Our starting design is an 88-residue minibinder whose helices lie against a largely helical patch on a phosphate ABC transporter substrate-binding protein from Deefgea. The structures here are all computed, and every verdict on binding is a prediction drawn from a modelled interface, with nothing measured.

Here is the target: MMKNSLLITLMALCINSANAELWVITNQQSNVSTLTPQQVSDVYLGRLLGNNTPLQPIEINSDELRRRFYFALTGKPLVKIDAYWARLQFAGQQKPPRRLADQTSVIKSISLNQDQIGFIEANSLPSNSGVKVVLKLE

And here is the starting design: NELAKPANKHIKKVRGGKDPLKHAKKLLKDYKKHEKITIDQLKDAKEEFGDDSDETKEVKRDLRKIRVGKRLVKKFVKKLKKEEAENN

Predicted structure:
Amino acid sequence: MMKNSLLITLMALCINSANAELWVITNQQSNVSTLTPQQVSDVYLGRLLGNNTPLQPIEINSDELRRRFYFALTGKPLVKIDAYWARLQFAGQQKPPRRLADQTSVIKSISLNQDQIGFIEANSLPSNSGVKVVLKLE
Amino acid sequence: NELAKPANKHIKKVRGGKDPLKHAKKLLKDYKKHEKITIDQLKDAKEEFGDDSDETKEVKRDLRKIRVGKRLVKKFVKKLKKEEAENN
């Protein structure tokens, strides 16, 4: 009766969970070849890294992409990530990652800056873009 | 006084800008908001990393800075209200 309709609705919602791949990218000429999810998470949360790999994290100005990215990396909802950065910035500790308008802008900025790291959807990466993939998130 | 440094920077910027009383009142509201957020983050840090972790100690230090700053900004708002009353 009504329980069968609920199960059908839940199955339809599961179908809408498409395989969106996010790729983490750096400059083609960067010394970084691959990164673990933990290493990327540390960079994007401003932890660690001043001594060995001074990567500058770049974000896309898209809450949907940011939510997917941070959940894949940390298991945390975006509201928790935003609150983390709000505290650090307000208490004078660190500035959050810069946000650029779109994926084309992120790719261009990283292609011109050897110390930058960013994330994009896999299908947005053109050939010979001057960037390379260091982590594939699924 | 180390705890006061972030607040002193915010206060200096507000005092040197336009409409300092309006912006000081907003700064006080921001301190109250960040206090609530940081209390929640302290709870989360204790659960995830433990009470004595570097992560938890960092959040504790930031919360102390925020509470000191809230008190300083309250005094700053009162001072600006007094200065406006004396100039009018």
């Amino acid at each position: 009766m009504m329980k069968n309709s609920l199960l059908i609705t839940l199955m339809a919602l599961c179908i809408n969970s498409a395989n969106a791949e996010l790729w983490v990218i750096t400059n083609q000429q960067s010394n970084v070849s691959t990164l673990t999810p933990q290493q990327v998470s540390d960079v994007y949360l401003g932890r660690l890294l001043g001594n060995n790999t001074p990567l500058q994290p770049i974000e896309i100005n898209s809450d949907e992409l940011r939510r997917r990215f941070y959940f894949a990396l940390t298991g945390k909802p975006l509201v928790k990530i935003d609150a983390y950065w709000a505290r650090l910035q307000f208490a004078g500790q660190q500035k959050p990652p810069r946000r650029l308008a779109d994926q084309t802008s992120v790719i261009k900025s990283i292609s011109l800056n050897q110390d930058q790291i960013g994330f994009i959807e896999a299908n947005s990466l053109p050939s010979n873009s001057g960037v390379k993939v260091v982590l594939k998130l699924e | 006084n180390e705890l006061a440094k972030p607040a002193n920077k915010h206060i200096k910027k507000v005092r040197g800008g336009k409409d300092p009383l309006k912006h000081a009142k907003k700064l006080l509201k921001d301190y109250k908001k960040h206090e609530k957020i940081t209390i929640d983050q302290l709870k989360d840090a204790k659960e995830e990393f433990g009470d004595d972790s570097d992560e938890t100690k960092e959040v504790k230090r930031d919360l102390r800075k925020i509470r000191v700053g809230k008190r300083l900004v309250k005094k700053f708002v009162k001072k600006l209200k007094k200065e406006e009353a004396e100039n009018n």

The binder's second helix supplies most of the contacts. Its Asp30, Tyr31 and His34 gather around the target's Phe90, Thr38 and Gln41 meet the target's Arg87, and Asp44 and Glu48 pair with the target's Lys80 and Lys76. From the first helix, Pro6 rests on the target's Ala91 and His10 hydrogen-bonds to the backbone of Phe90. From the third, Val59 and Asp62 reach Arg87, and Ile66 leans on Phe90. We compare each mutant with the working design, meaning the best one so far.

We begin with His23Lys, in the binder's second helix, where the histidine has no lasting contact with the target. The predicted outcome for engagement of the target is an improvement. The lysine makes no lasting contact either, although the binder's His10 now packs against the target's Phe90. Any benefit is presumably indirect, and the contacts do not tell us how it arises. Lys23 goes into the working design.

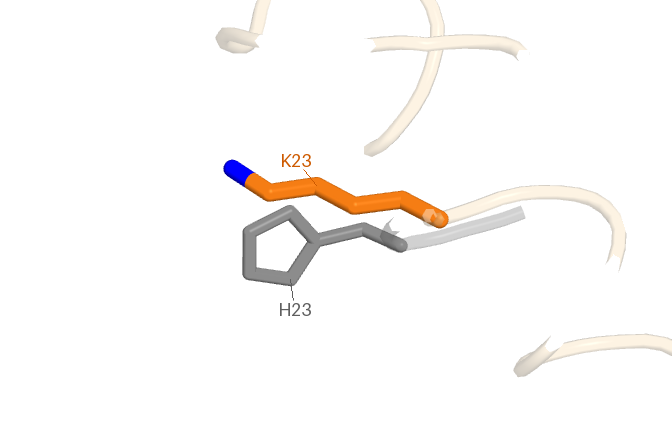
His23Lys has no target residue near enough to draw; in these close-ups the old side chain is gray, the new one orange and the target's residues blue. Here and below, any dashes link polar atoms that lie close in one sampled model; a bond that most other predictions lack is treated as absent in the text.

Next comes Tyr31Phe/Gln41Glu/Asp44Glu, all in the second helix. Tyr31 lies against the target's Phe90, Gln41 hydrogen-bonds to Arg87 and the backbone of Ala83, and Asp44 forms a salt bridge with Lys80. Once these substitutions are introduced, the modelled interaction weakens sharply. Locally things look reasonable: Phe31 and Glu44 keep their partners, while Glu41 forms a salt bridge with Arg87 and bonds to the backbone of Tyr84. But the binder's Val59 and Ile66 lose their packing, so the third helix may sit less well. We cannot single out one substitution as the cause.

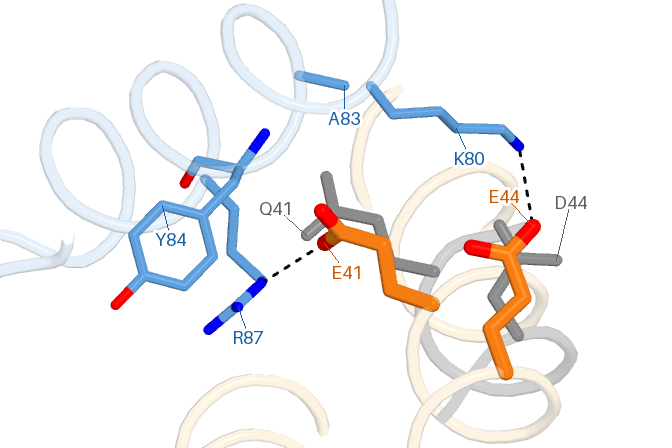
Gln41Glu and Asp44Glu, with the target's Lys80, Ala83, Tyr84 and Arg87.

Now take Gln41Asn alone, which shortens the amide side chain that meets the target's Ala83 and Arg87. Set against the working design, this mutant is predicted to be a weaker binder. Asparagine keeps the same hydrogen bonds, and nearby the binder's Ile37, Asp40 and Asp44 gain contacts. Farther away, Pro6 comes off the target's Ala91 and Asp30 comes off Phe90. Perhaps the shorter side chain draws one end of the interface closer at the other's expense.

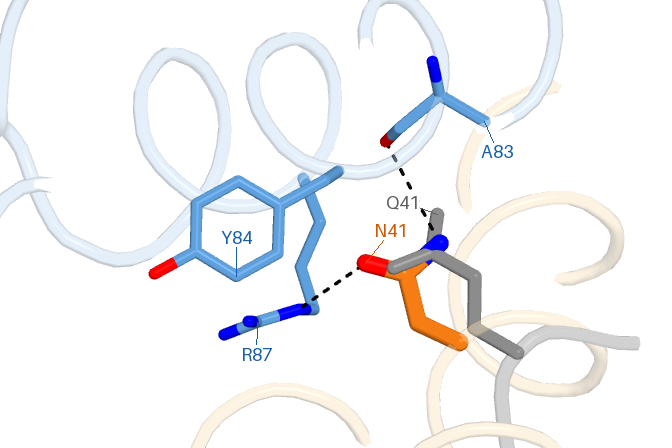
Gln41Asn, with the target's Ala83, Tyr84 and Arg87.

Gln41Tyr puts an aromatic ring in place of that same glutamine, with its hydrogen bonds to the target's Ala83 and Arg87. This probably impairs binding severely. The model can no longer place the binder with confidence, so we have no new contacts to read. A rigid ring may be too bulky for the space between the helices.

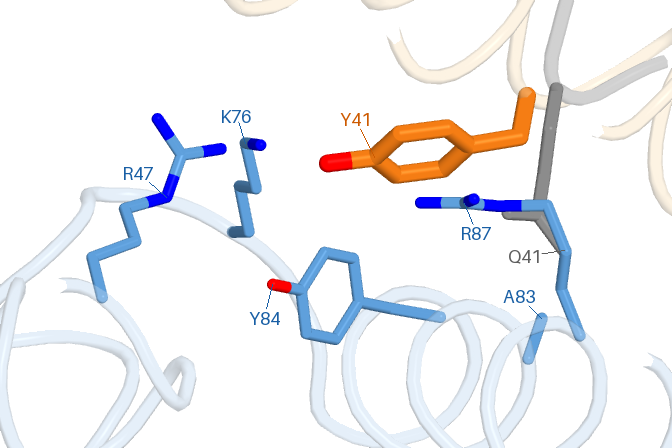
Gln41Tyr, with target residues including Ala83, Tyr84 and Arg87.

His10Phe/Gln41Trp/Asp44Met makes several polar positions hydrophobic. His10 packs against the target's Phe90, Gln41 bonds to Ala83 and Arg87, and Asp44 pairs with Lys80. In the prediction, this mutant falls far short of the working design. No reliable binding arrangement emerges. Lost polar pairing and added bulk are both plausible reasons, and this mutant cannot separate them.

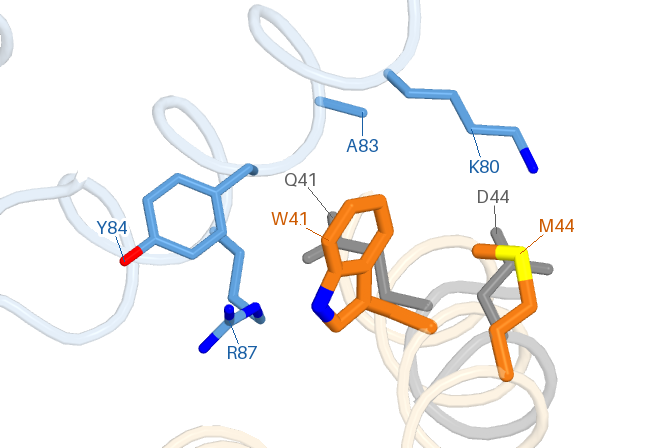
Gln41Trp and Asp44Met, with the target's Lys80, Ala83, Tyr84 and Arg87.

With Gln41Met, we keep roughly the glutamine's length but remove the amide that bonds to the target's Ala83 and Arg87. This is likely a major setback. Methionine nestles against Ala83, Tyr84 and Arg87 without those hydrogen bonds. Elsewhere, the binder's Pro6 reaches the target's Gly92, and Ile66 leaves Phe90. The inference is that filling this space is insufficient, and that the polar tip matters.

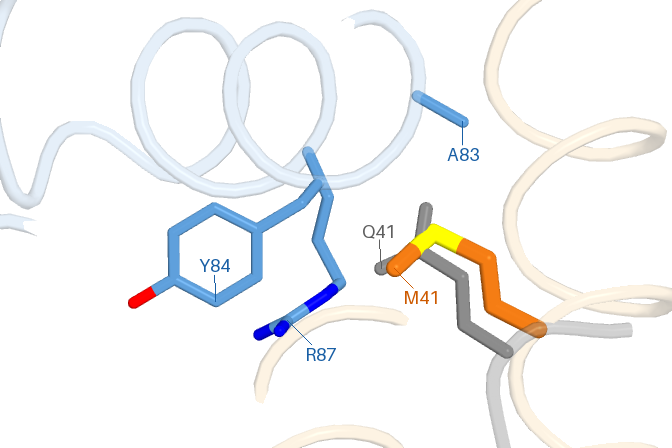
Gln41Met, with the target's Ala83, Tyr84 and Arg87.

We move to the third helix for Asp62Leu. The aspartate forms a salt bridge with the target's Arg87, hydrogen-bonds to Gln93 and lies against Ala91. The computed result for engagement of the target is a large loss, and the binder's placement becomes uncertain. Leucine is similarly branched but has neither charge nor hydrogen-bonding atoms in its side chain, which suggests that the carboxylate is what this site needs.

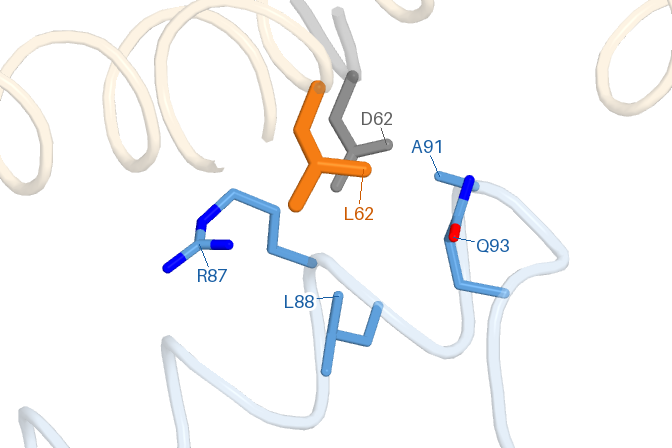
Asp62Leu, with the target's Arg87, Leu88, Ala91 and Gln93.

One turn away, Glu58Gln removes the charge from a binder residue that only grazes the target's Arg87. With this substitution in place, the predicted interaction persists essentially unaltered. Glutamine brushes Arg87 and Gln93, and no more. A charge at the rim, presumably surrounded by water, seems to count for little. The working design keeps Glu58.

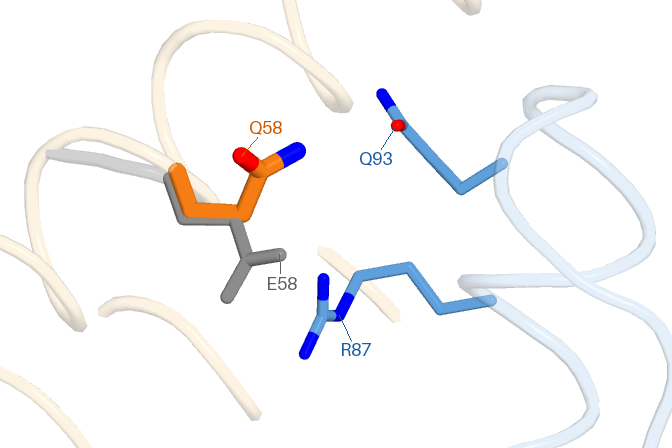
Glu58Gln, with the target's Arg87 and Gln93.

In the first helix, His10Arg replaces the histidine that packs against the target's Phe90. Compared with the working design, this mutant is expected to be a stronger binder. Arginine keeps the packing and also hydrogen-bonds to the backbone of Phe90, although the binder's Pro6 slips off Ala91. A long, flexible hydrogen-bond donor probably suits this spot because it can lie along the ring and still reach a backbone carbonyl. Arg10 joins Lys23 in the working design.

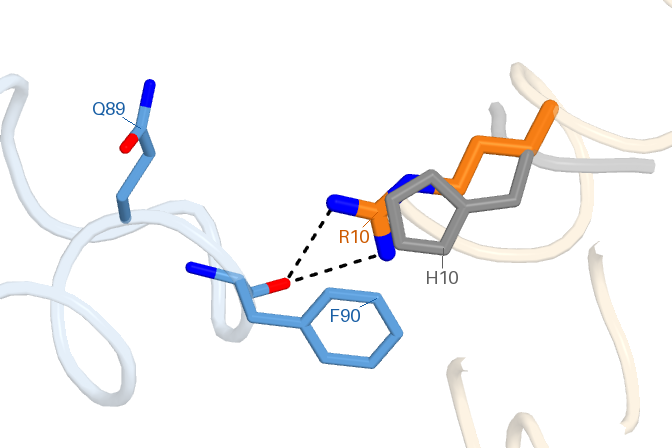
His10Arg, with the target's Gln89 and Phe90.

On this new background we revisit Gln41Asn, again replacing the glutamine that bonds to the target's Ala83 and Arg87. This time it probably makes little difference to binding. Asparagine holds on to Arg87 and gives up the Ala83 hydrogen bond, while the binder's Ile37 gains packing on Ala86, so gain and loss may cancel. Notice that the same substitution can fare differently as the rest of the binder changes. The working design stays as it is.

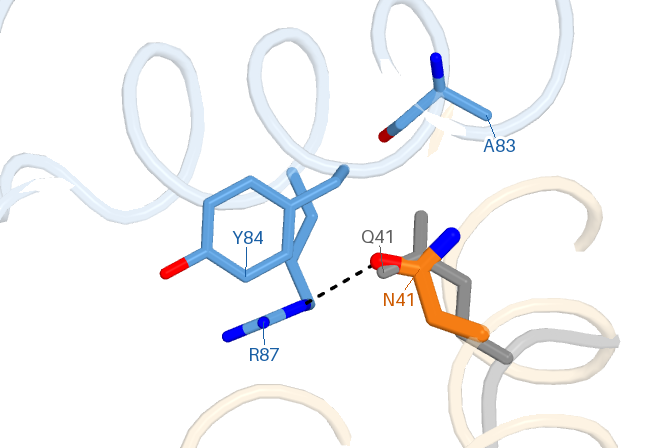
Gln41Asn in the Arg10 background, with the target's Ala83, Tyr84 and Arg87.

Pro6Val/Gln41Asn/Phe76Leu alters each of the helices. Pro6 now only skims the target's Ala91, Gln41 bonds to Ala83 and Arg87, and the binder's Phe76 makes no sustained contact with the target. This mutant is predicted to outbind the working design. Val6 lightly touches Phe90, Ala91 and Gly92, Asn41 keeps its bond to Arg87, and Ile37 again settles on Ala86, while Leu76 stays out of the interface. Since Gln41Asn alone is about neutral here, the gain probably involves one or both of the other substitutions, but we cannot say which. All three are carried forward.

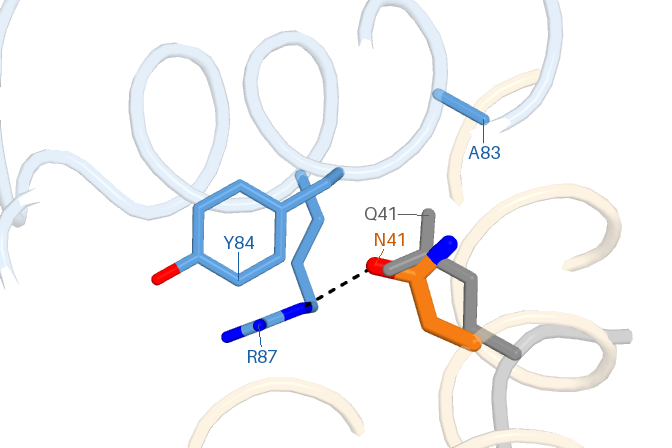
Gln41Asn within the triple mutant, with the target's Ala83, Tyr84 and Arg87.

Back in the second helix, His34Arg replaces a ring that rests on the target's Ala86 and Phe90. It is likely a severe setback, and the model finds no dependable way to seat the binder. A long, charged side chain may fit poorly on this nonpolar surface, where the compact histidine ring can lie snugly.

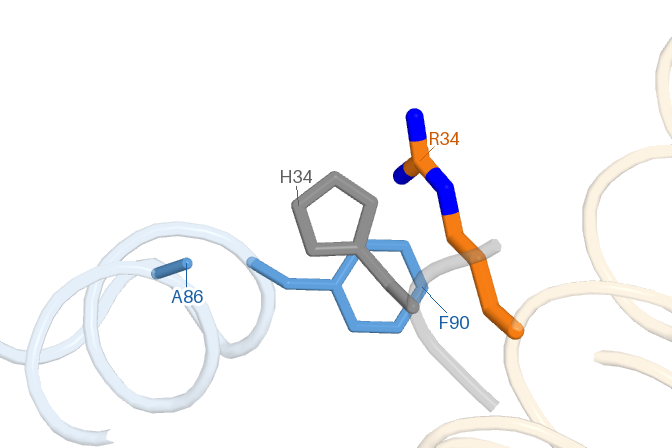
His34Arg, with the target's Ala86 and Phe90.

His34Leu offers the target's Ala86 and Phe90 a hydrophobic side chain in place of that histidine. For engagement of the target, the predicted outcome is a heavy loss. Again the binding arrangement is unresolved. With both arginine and leucine faring badly, charge alone cannot be the explanation, and histidine's flat shape or its particular polarity may be what counts.

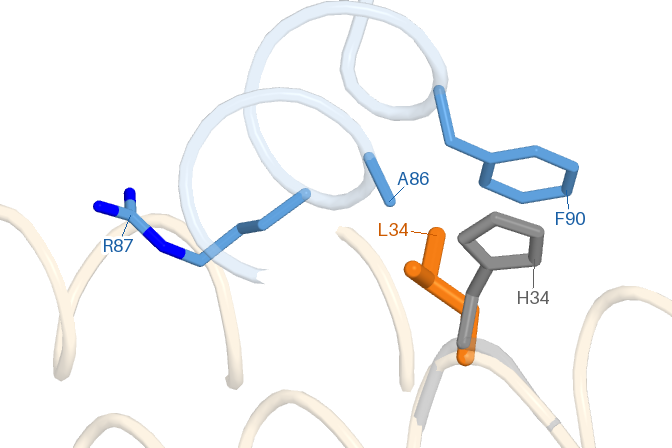
His34Leu, with the target's Ala86, Arg87 and Phe90.

Farther along the helix, Glu48Arg reverses the charge of the residue that forms a salt bridge with the target's Lys76. Once it is introduced, the computed interaction becomes much weaker. Arginine still lies against Lys76, but now positive faces positive, and the binder's Ile37 loses its hold on Ala86. Trading attraction for repulsion is the likely reason.

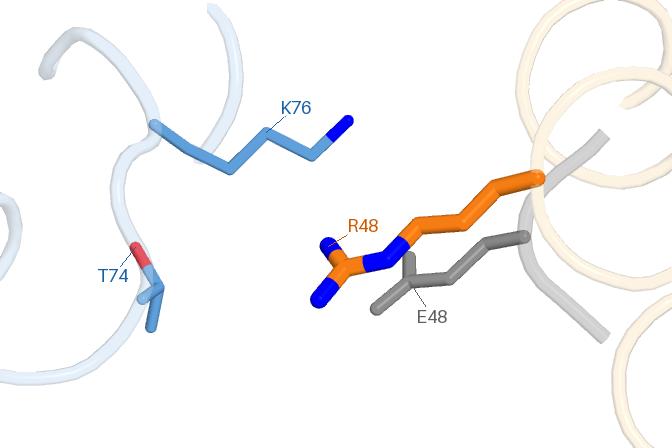
Glu48Arg, with the target's Thr74 and Lys76.

Asp62Tyr returns us to the aspartate that engages the target's Arg87, Ala91 and Gln93. Against the working design, this mutant is modelled as a far weaker binder, with no trustworthy placement. Tyrosine can hydrogen-bond, but it is large and uncharged. Taken with the leucine result, this points to a need for a small acidic side chain.

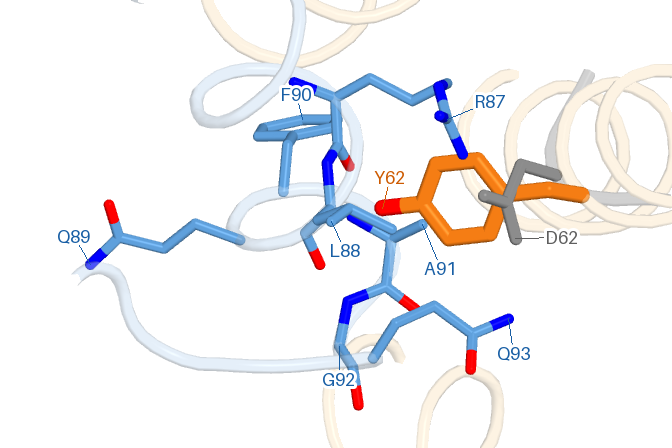
Asp62Tyr laid onto the earlier design's pose, with target residues including Arg87, Ala91 and Gln93.

Now consider Arg10Asp/His34Met/Ile37Asn. Arg10 packs against the target's Phe90 and bonds to its backbone, His34 covers Ala86 and Phe90, and Ile37 sits on Ala83 and Ala86. Together these substitutions probably impair binding greatly, and the model cannot settle on a position for the binder. The mutant removes a hydrogen-bond donor, a ring and a hydrophobic contact at once, and any of those losses could contribute.

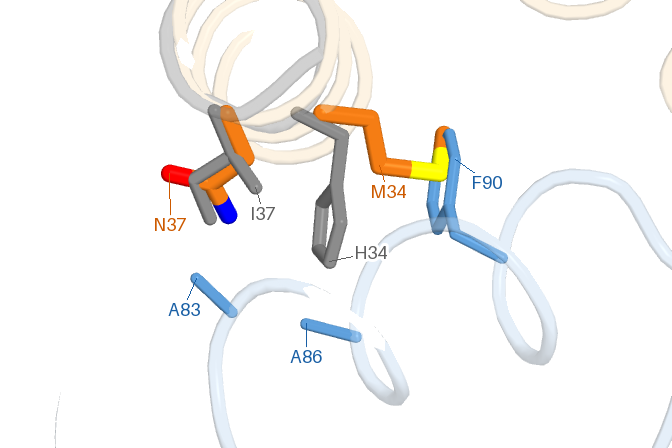
Ile37Asn and His34Met laid onto the earlier design's pose, with the target's Ala83, Ala86 and Phe90.

The best design overall therefore carries Pro6Val/His10Arg/His23Lys/Gln41Asn/Phe76Leu. Its interface is modelled with confidence, and it is predicted to bind far better than the starting design.

Here is its sequence: NELAKVANKRIKKVRGGKDPLKKAKKLLKDYKKHEKITIDNLKDAKEEFGDDSDETKEVKRDLRKIRVGKRLVKKLVKKLKKEEAENN

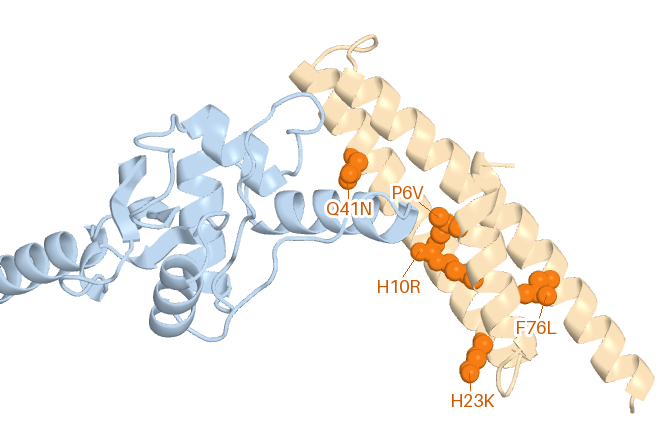
The whole final complex, with the target pale blue, the binder pale orange and the side chains that differ from the start as orange spheres.

So what does this target want from a binder? The predictions favor a close fit around its Phe90, with arginine at binder position 10 reaching the backbone and histidine kept at 34. The binder's Asp30, Tyr31 and Ile66 complete that enclosure, and Ile37 covers the target's Ala83 and Ala86. At the target's Arg87, they favor aspartate at 62 and a neutral amide at 41, flanked by Thr38 and Val59. The target's lysines are met by acids: Glu48 for Lys76, and Asp40 and Asp44 for Lys80, though only position 48 is tested alone. At that end, the binder's Phe49 also rests on the target's Arg47.

The predictions argue against hydrophobic or aromatic replacements at 41 and 62, arginine or leucine at 34, and a positive charge facing Lys76. They favor keeping the central polar pairings intact, while leaving room for change at the rim and away from the interface.